The target is the bacterial small ribosomal subunit protein uS17.

Target sequence: MTNAANTNREDNRRRLQGIVTSAKALKTITVRVERRVQHPKYGKTYTVSTKFMAHDEKGMAHVGDLVEISEVRPISTKKRWRYVKTITPAV

Starting minibinder sequence: NDDEGLSESDREDVAALSASLGRIAAVIREIARSDESLDEKLAKLAYILSHLGAMEAYVKGLGSRRLFARYRRVQRRAERLMRRVEAERAAAQ

Structure prediction before any mutation:
Amino acid sequence: MTNAANTNREDNRRRLQGIVTSAKALKTITVRVERRVQHPKYGKTYTVSTKFMAHDEKGMAHVGDLVEISEVRPISTKKRWRYVKTITPAV
Amino acid sequence: NDDEGLSESDREDVAALSASLGRIAAVIREIARSDESLDEKLAKLAYILSHLGAMEAYVKGLGSRRLFARYRRVQRRAERLMRRVEAERAAAQ
């Protein structure tokens, strides 16, 4: 009840989109997030990839899915992100 | 060679995305031989192409030439099948 209704914190929380690359551990997914970053000196655009561990309480996400994750208070020392929804499921 | 230039973490991601592409390819084959209506086939193919479009940045970002080649083959198969189904529907109208 209270954990699902904390919408005030969601208004200020960072949300990221990425592709699920691992779902092997219980209720844990790894999401690869890609960003385009402009080189500060030379102006060229780079792709920067970062992987985030996210909690998936209901086991909704599968490898290959494009998902949205949200920053939350830490569930563990490593997990500061939570599965929000699948944007496009891998069929 | 993409395997030798990638970190262990990136090689694992290549394997994961390659497996996902394999499952998508299997679904495309099933659509091609199914008895579903043409409209239902088009809806599934549109969904597949939308998902493949969303995958492109992630496939390119890994820098695996082999993965990207597989991605393009799967994408082209979906596109060809969609064109065939669209033509078939147009001819039936």

Every structure and binding outcome here comes from computation, and none has been measured in an experiment.

## Design 1: R23D

Q: What happens when R23D reverses a charge on the binder's first helix?

A: The design scores far below the start, which remains the working design. R23 hydrogen bonds to the backbone of target V63, and with aspartate the binder can no longer be placed reliably. A short, acidic side chain probably cannot replace arginine as a far-reaching hydrogen bond donor.

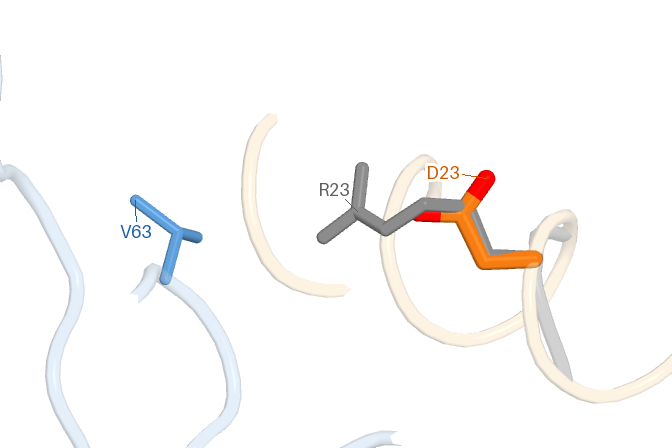
R23D is laid onto the earlier pose beside target V63, with the old side chain gray, the new one orange and target residues blue. Dashes in these pictures mark polar contacts in a single prediction; only those that persist from model to model count as bonds in the text.

## Design 2: S20L

Q: How does S20L, a larger and nonpolar side chain on helix 1, fare?

A: It is predicted to impair binding severely. S20 only grazes target V63, G64 and A90, and the leucine variant has no dependable modelled position. Leucine may need more room than this spot offers.

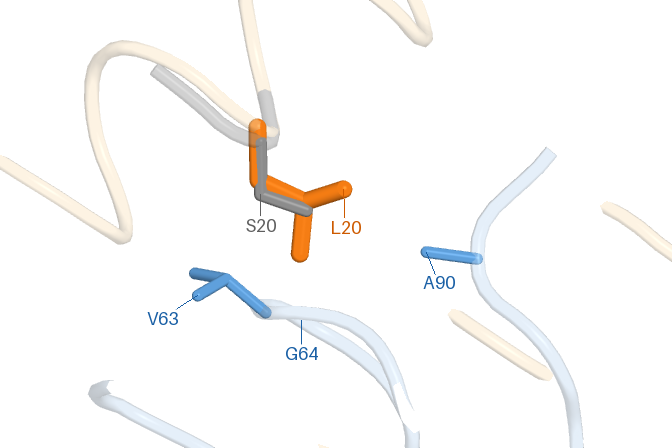
S20L is overlaid on the earlier pose with target V63, G64 and A90.

## Design 3: D10N

Q: D10N keeps the shape of a helix 1 side chain and removes its charge. What follows?

A: The design is far inferior by the score. D10 forms a salt bridge with target R32, which neutral asparagine cannot do, and the predicted complex becomes uncertain. Since the two side chains are so alike in size, the charge seems to be what matters.

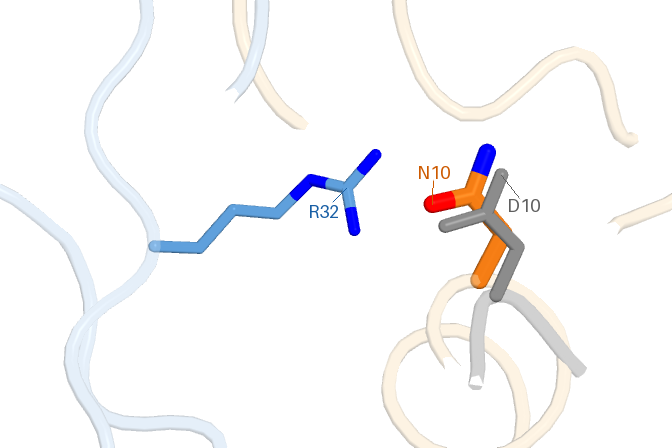
D10N is superimposed on the earlier pose next to target R32.

## Design 4: D13Y

Q: What does an aromatic ring do one turn further along, in D13Y?

A: It scores far below the working design. D13 hydrogen bonds to target T21, rests against T21 and K51, and forms salt bridges with target R32 and K51. With tyrosine, no trustworthy arrangement emerges. Lost charge and added bulk could both contribute.

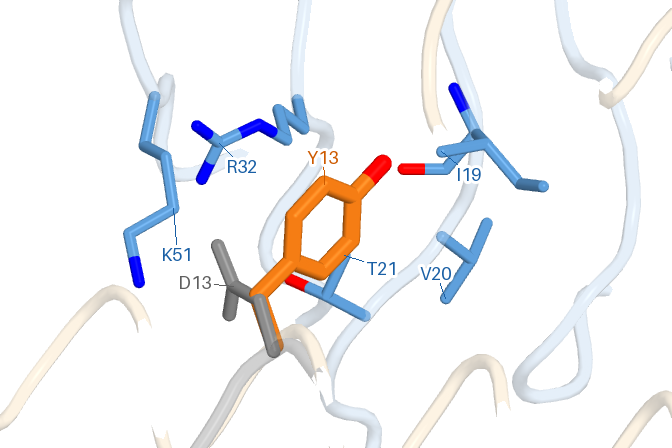
D13Y is laid onto the earlier pose among target I19, V20, T21, R32 and K51.

## Design 5: D13E

Q: And if the negative charge stays, as in D13E?

A: Predicted binding is again greatly impaired, and the binder's placement is unresolved. Glutamate is just one methylene longer, so charge alone appears insufficient. Aspartate's reach may be what lets it engage target T21, R32 and K51 together.

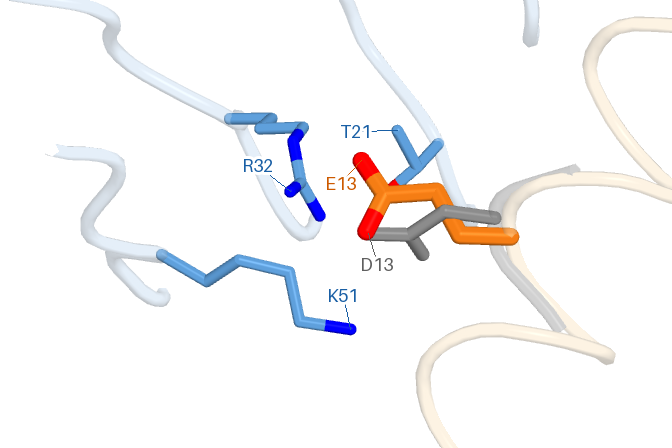
D13E is overlaid on the earlier pose with target T21, R32 and K51.

## Design 6: I24V

Q: What comes of trimming one carbon from a helix 1 side chain with I24V?

A: This design scores above the start and becomes the working design. I24 has no consistent contact with the target, whereas V24 sits against target V91. The smaller branched side chain may let these nonpolar surfaces settle together more comfortably.

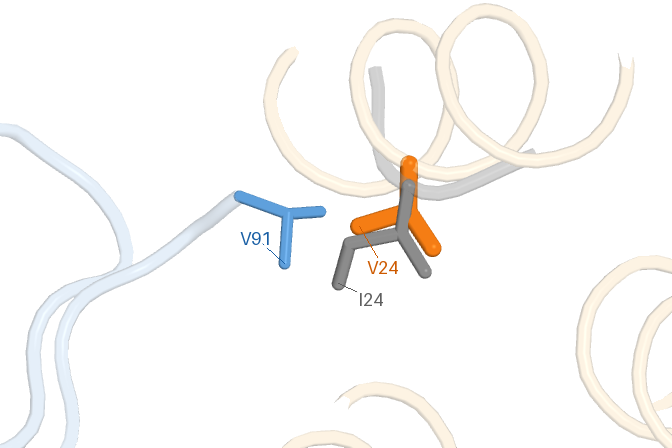
I24V is shown beside target V91.

## Design 7: G61Q

Q: With V24 carried forward, what is the effect of G61Q on helix 2?

A: The result is far inferior by the score. G61 lightly brushes target R32 and E34, and with glutamine the complex cannot be modelled with confidence. Having no side chain, glycine may allow the helix to lie close to the target's strands.

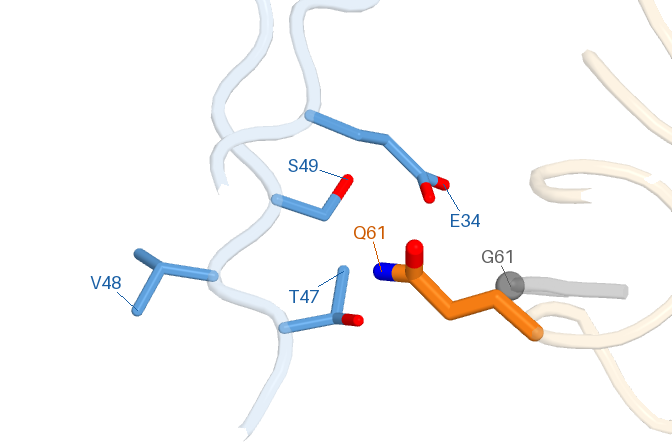
G61Q is superimposed on the earlier pose near target E34, T47, V48 and S49.

## Design 8: D13I

Q: How does binder position 13 respond to a branched hydrocarbon, D13I?

A: The design falls far below the working design in score, with no reliable docking. Isoleucine can offer neither aspartate's side-chain hydrogen bond to target T21 nor its salt bridges to R32 and K51, which likely explains the drop.

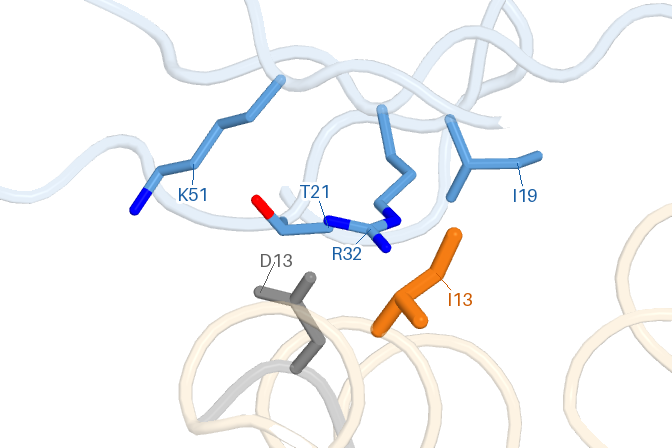
D13I is shown with target I19, T21, R32 and K51.

## Design 9: D13T

Q: What about a small polar residue there, with D13T?

A: This mutation is also predicted to impair binding greatly, and it leaves the interface in doubt. A hydroxyl could in principle hydrogen bond to target T21, but it brings no charge to pair with target R32 and K51.

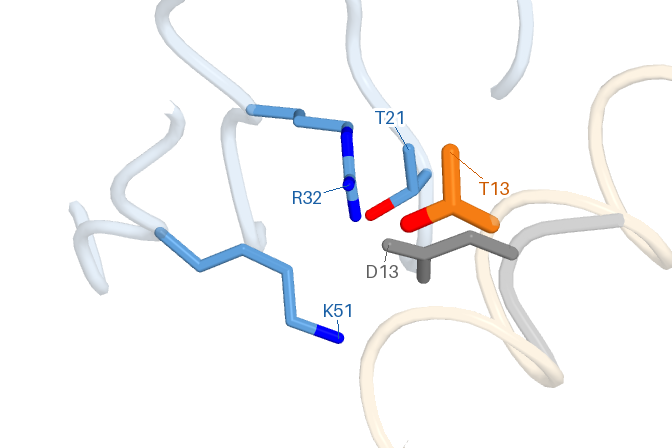
D13T is laid onto the earlier pose beside target T21, R32 and K51.

## Design 10: A16R

Q: A16R swaps a methyl group on helix 1 for a long, positive side chain. Where does it score?

A: Far below the working design. A16 nestles against target T21, while the arginine variant finds no convincing placement. Crowding is a plausible cause, as is adding positive charge near an already basic surface.

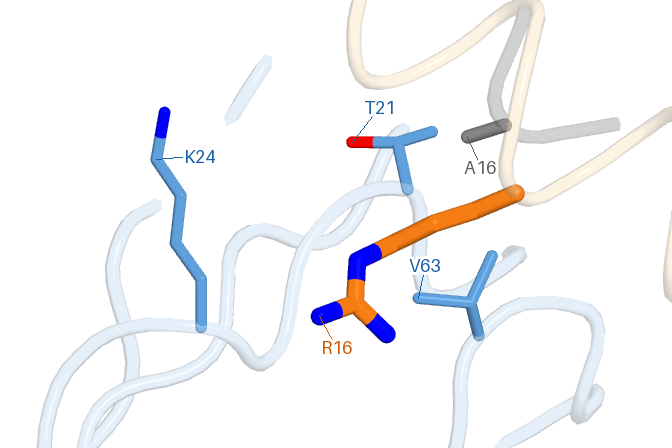
A16R is shown with target T21, K24 and V63.

## Design 11: D13H

Q: Histidine can both donate and accept hydrogen bonds. How does D13H do?

A: It is far inferior by the score, and the bound arrangement is uncertain. Like the other replacements tried here, histidine lacks the short carboxylate that seems to suit target T21, R32 and K51.

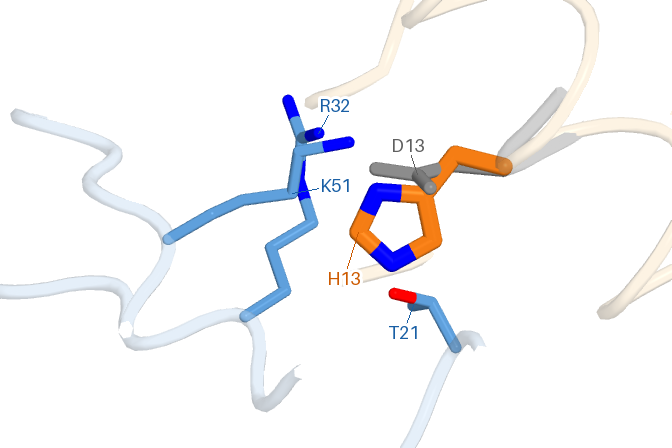
D13H is overlaid on the earlier pose with target T21, R32 and K51.

## Design 12: G61A

Q: What if binder position 61 gains only a methyl group, through G61A?

A: Predicted binding is sharply impaired. Glycine's glancing contact with target R32 and E34 gives way to an unreliable model of the complex. Alanine usually favors a helix more than glycine does, so a lack of space is a likelier explanation than a weakened helix.

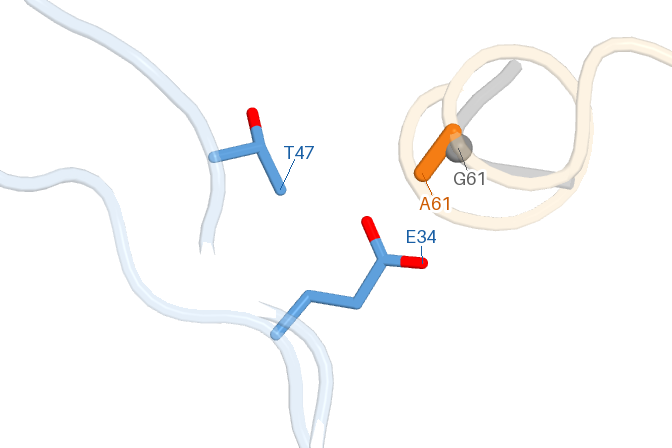
G61A is superimposed on the earlier pose near target E34 and T47.

## Design 13: S9N

Q: S9N exchanges one neutral polar residue for another early in helix 1. What is the result?

A: It scores below the working design, so serine stays. Both side chains hydrogen bond to target K51. Elsewhere, binder H51 trades its hydrogen bond to the backbone of target G64 for one to the backbone of P89. These contacts do not clearly explain the decline.

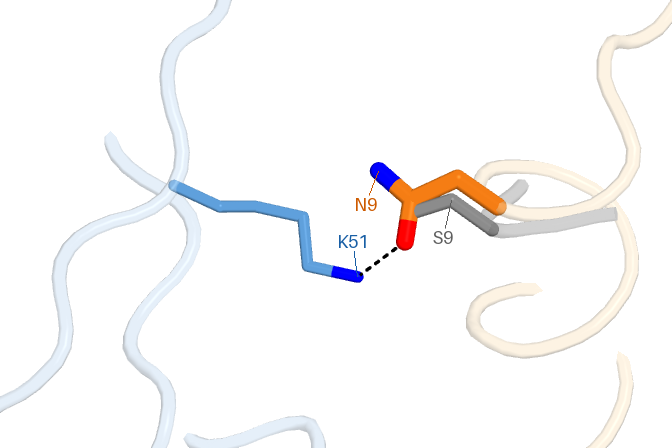
S9N is shown beside target K51.

## Design 14: S20V

Q: Back at binder position 20, how does S20V compare?

A: It is far superior by the score, and V20 joins V24 in the working design. Where serine only skims the surface, valine fits against target V63 and G64. Binder H51 gains contact with target V91 and a hydrogen bond to its backbone, and binder A54 meets target T88, while binder L17 and M55 lose contact with target I19.

Recall that leucine here scores far below serine, although that design still has I24. The contrast suggests a shallow site that rewards a compact nonpolar group but cannot hold a longer one.

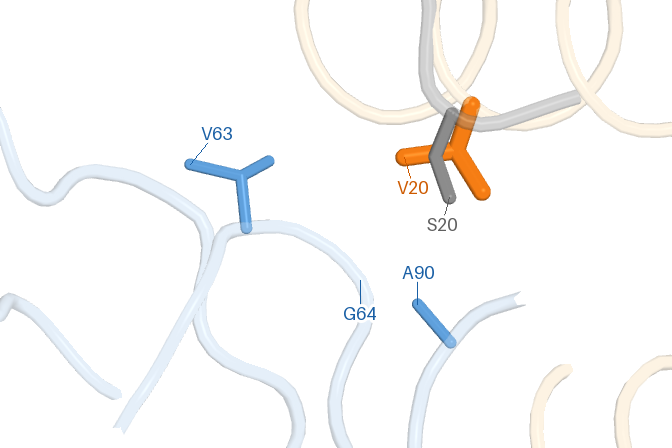
S20V is shown with target V63, G64 and A90.

## Design 15: G61Q with V20

Q: How does G61Q behave now that both valines are present?

A: It again scores far below the working design. G61 now lies at the fringe of target E34 and S49, and glutamine once more leaves the binder without a credible position. The apparent need for glycine persists in this background.

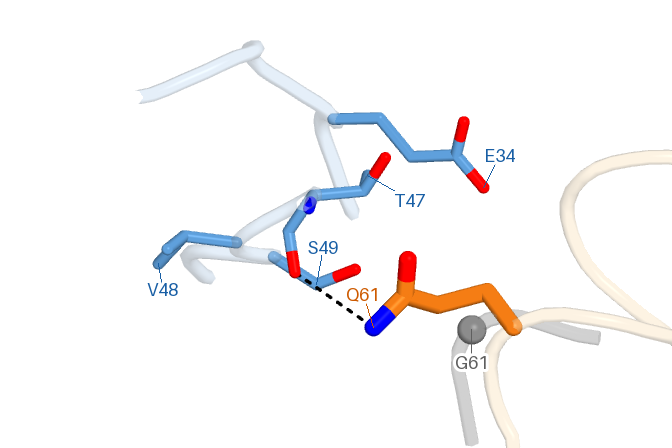
G61Q is shown near target E34, T47, V48 and S49.

## Design 16: H51Y

Q: What does a larger ring on helix 2, from H51Y, do to the prediction?

A: The score is essentially unchanged, and the working design keeps histidine. H51 hydrogen bonds to the backbones of target G64 and V91 and lies against T88, A90 and V91. Tyrosine keeps all of this except the hydrogen bond to V91, and adds packing against target G64, L66 and P89.

Meanwhile, binder L17 regains target I19, but binder Y47 and A54 lose their packing with target P89 and T88, respectively. The gains and losses may simply cancel.

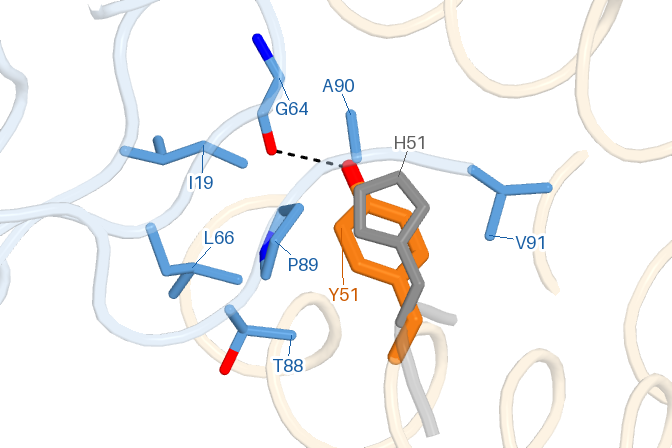
H51Y is shown among target I19, G64, L66, T88, P89, A90 and V91.

## What the predictions favor

The best design overall is design 14, which carries I24V and S20V. It scores far above the start, and its interface is predicted with confidence.

Final sequence: NDDEGLSESDREDVAALSAVLGRVAAVIREIARSDESLDEKLAKLAYILSHLGAMEAYVKGLGSRRLFARYRRVQRRAERLMRRVEAERAAAQ

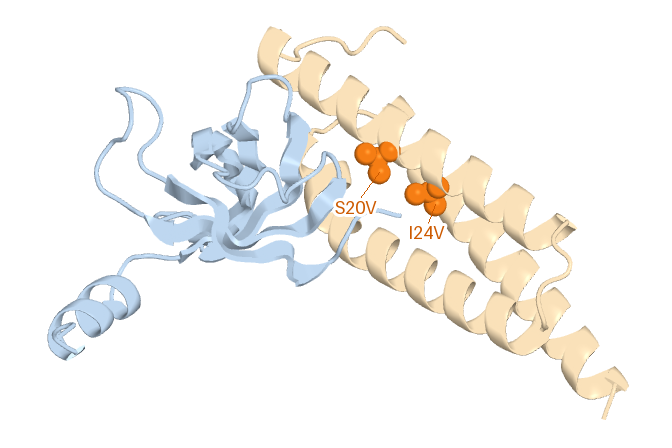
The whole final complex is shown with the target pale blue, the binder pale orange and the side chains changed by S20V and I24V as orange spheres.

Facing target T21, R32 and K51, the predictions favor precisely placed polar groups on helix 1. Binder D10 pairs with R32, D13 engages all three, and S9 hydrogen bonds to K51. Beside them, the small binder residue A16 rests on target T21.

Further along that helix, they favor compact nonpolar side chains: V20 against target V63 and G64, and V24 and V27 against target V91.

On helix 2, binder Y47, I48, H51 and A54 cover the target's tail from T88 to V91, with Y47 and H51 hydrogen bonding to its backbone. Histidine and tyrosine score alike at binder position 51. Binder Y58 spreads across the target's strands, and binder L62 meets target R32. Apart from H51, these helix 2 residues are supported only by modelled contacts, as is V27, since no mutation tests them.

The predictions argue against neutralizing binder D10, replacing D13 even with glutamate, reversing the charge of R23 or, less severely, putting asparagine at position 9. They also disfavor extra bulk where space looks tight on the binder: arginine at 16, leucine at 20, and even alanine in place of G61.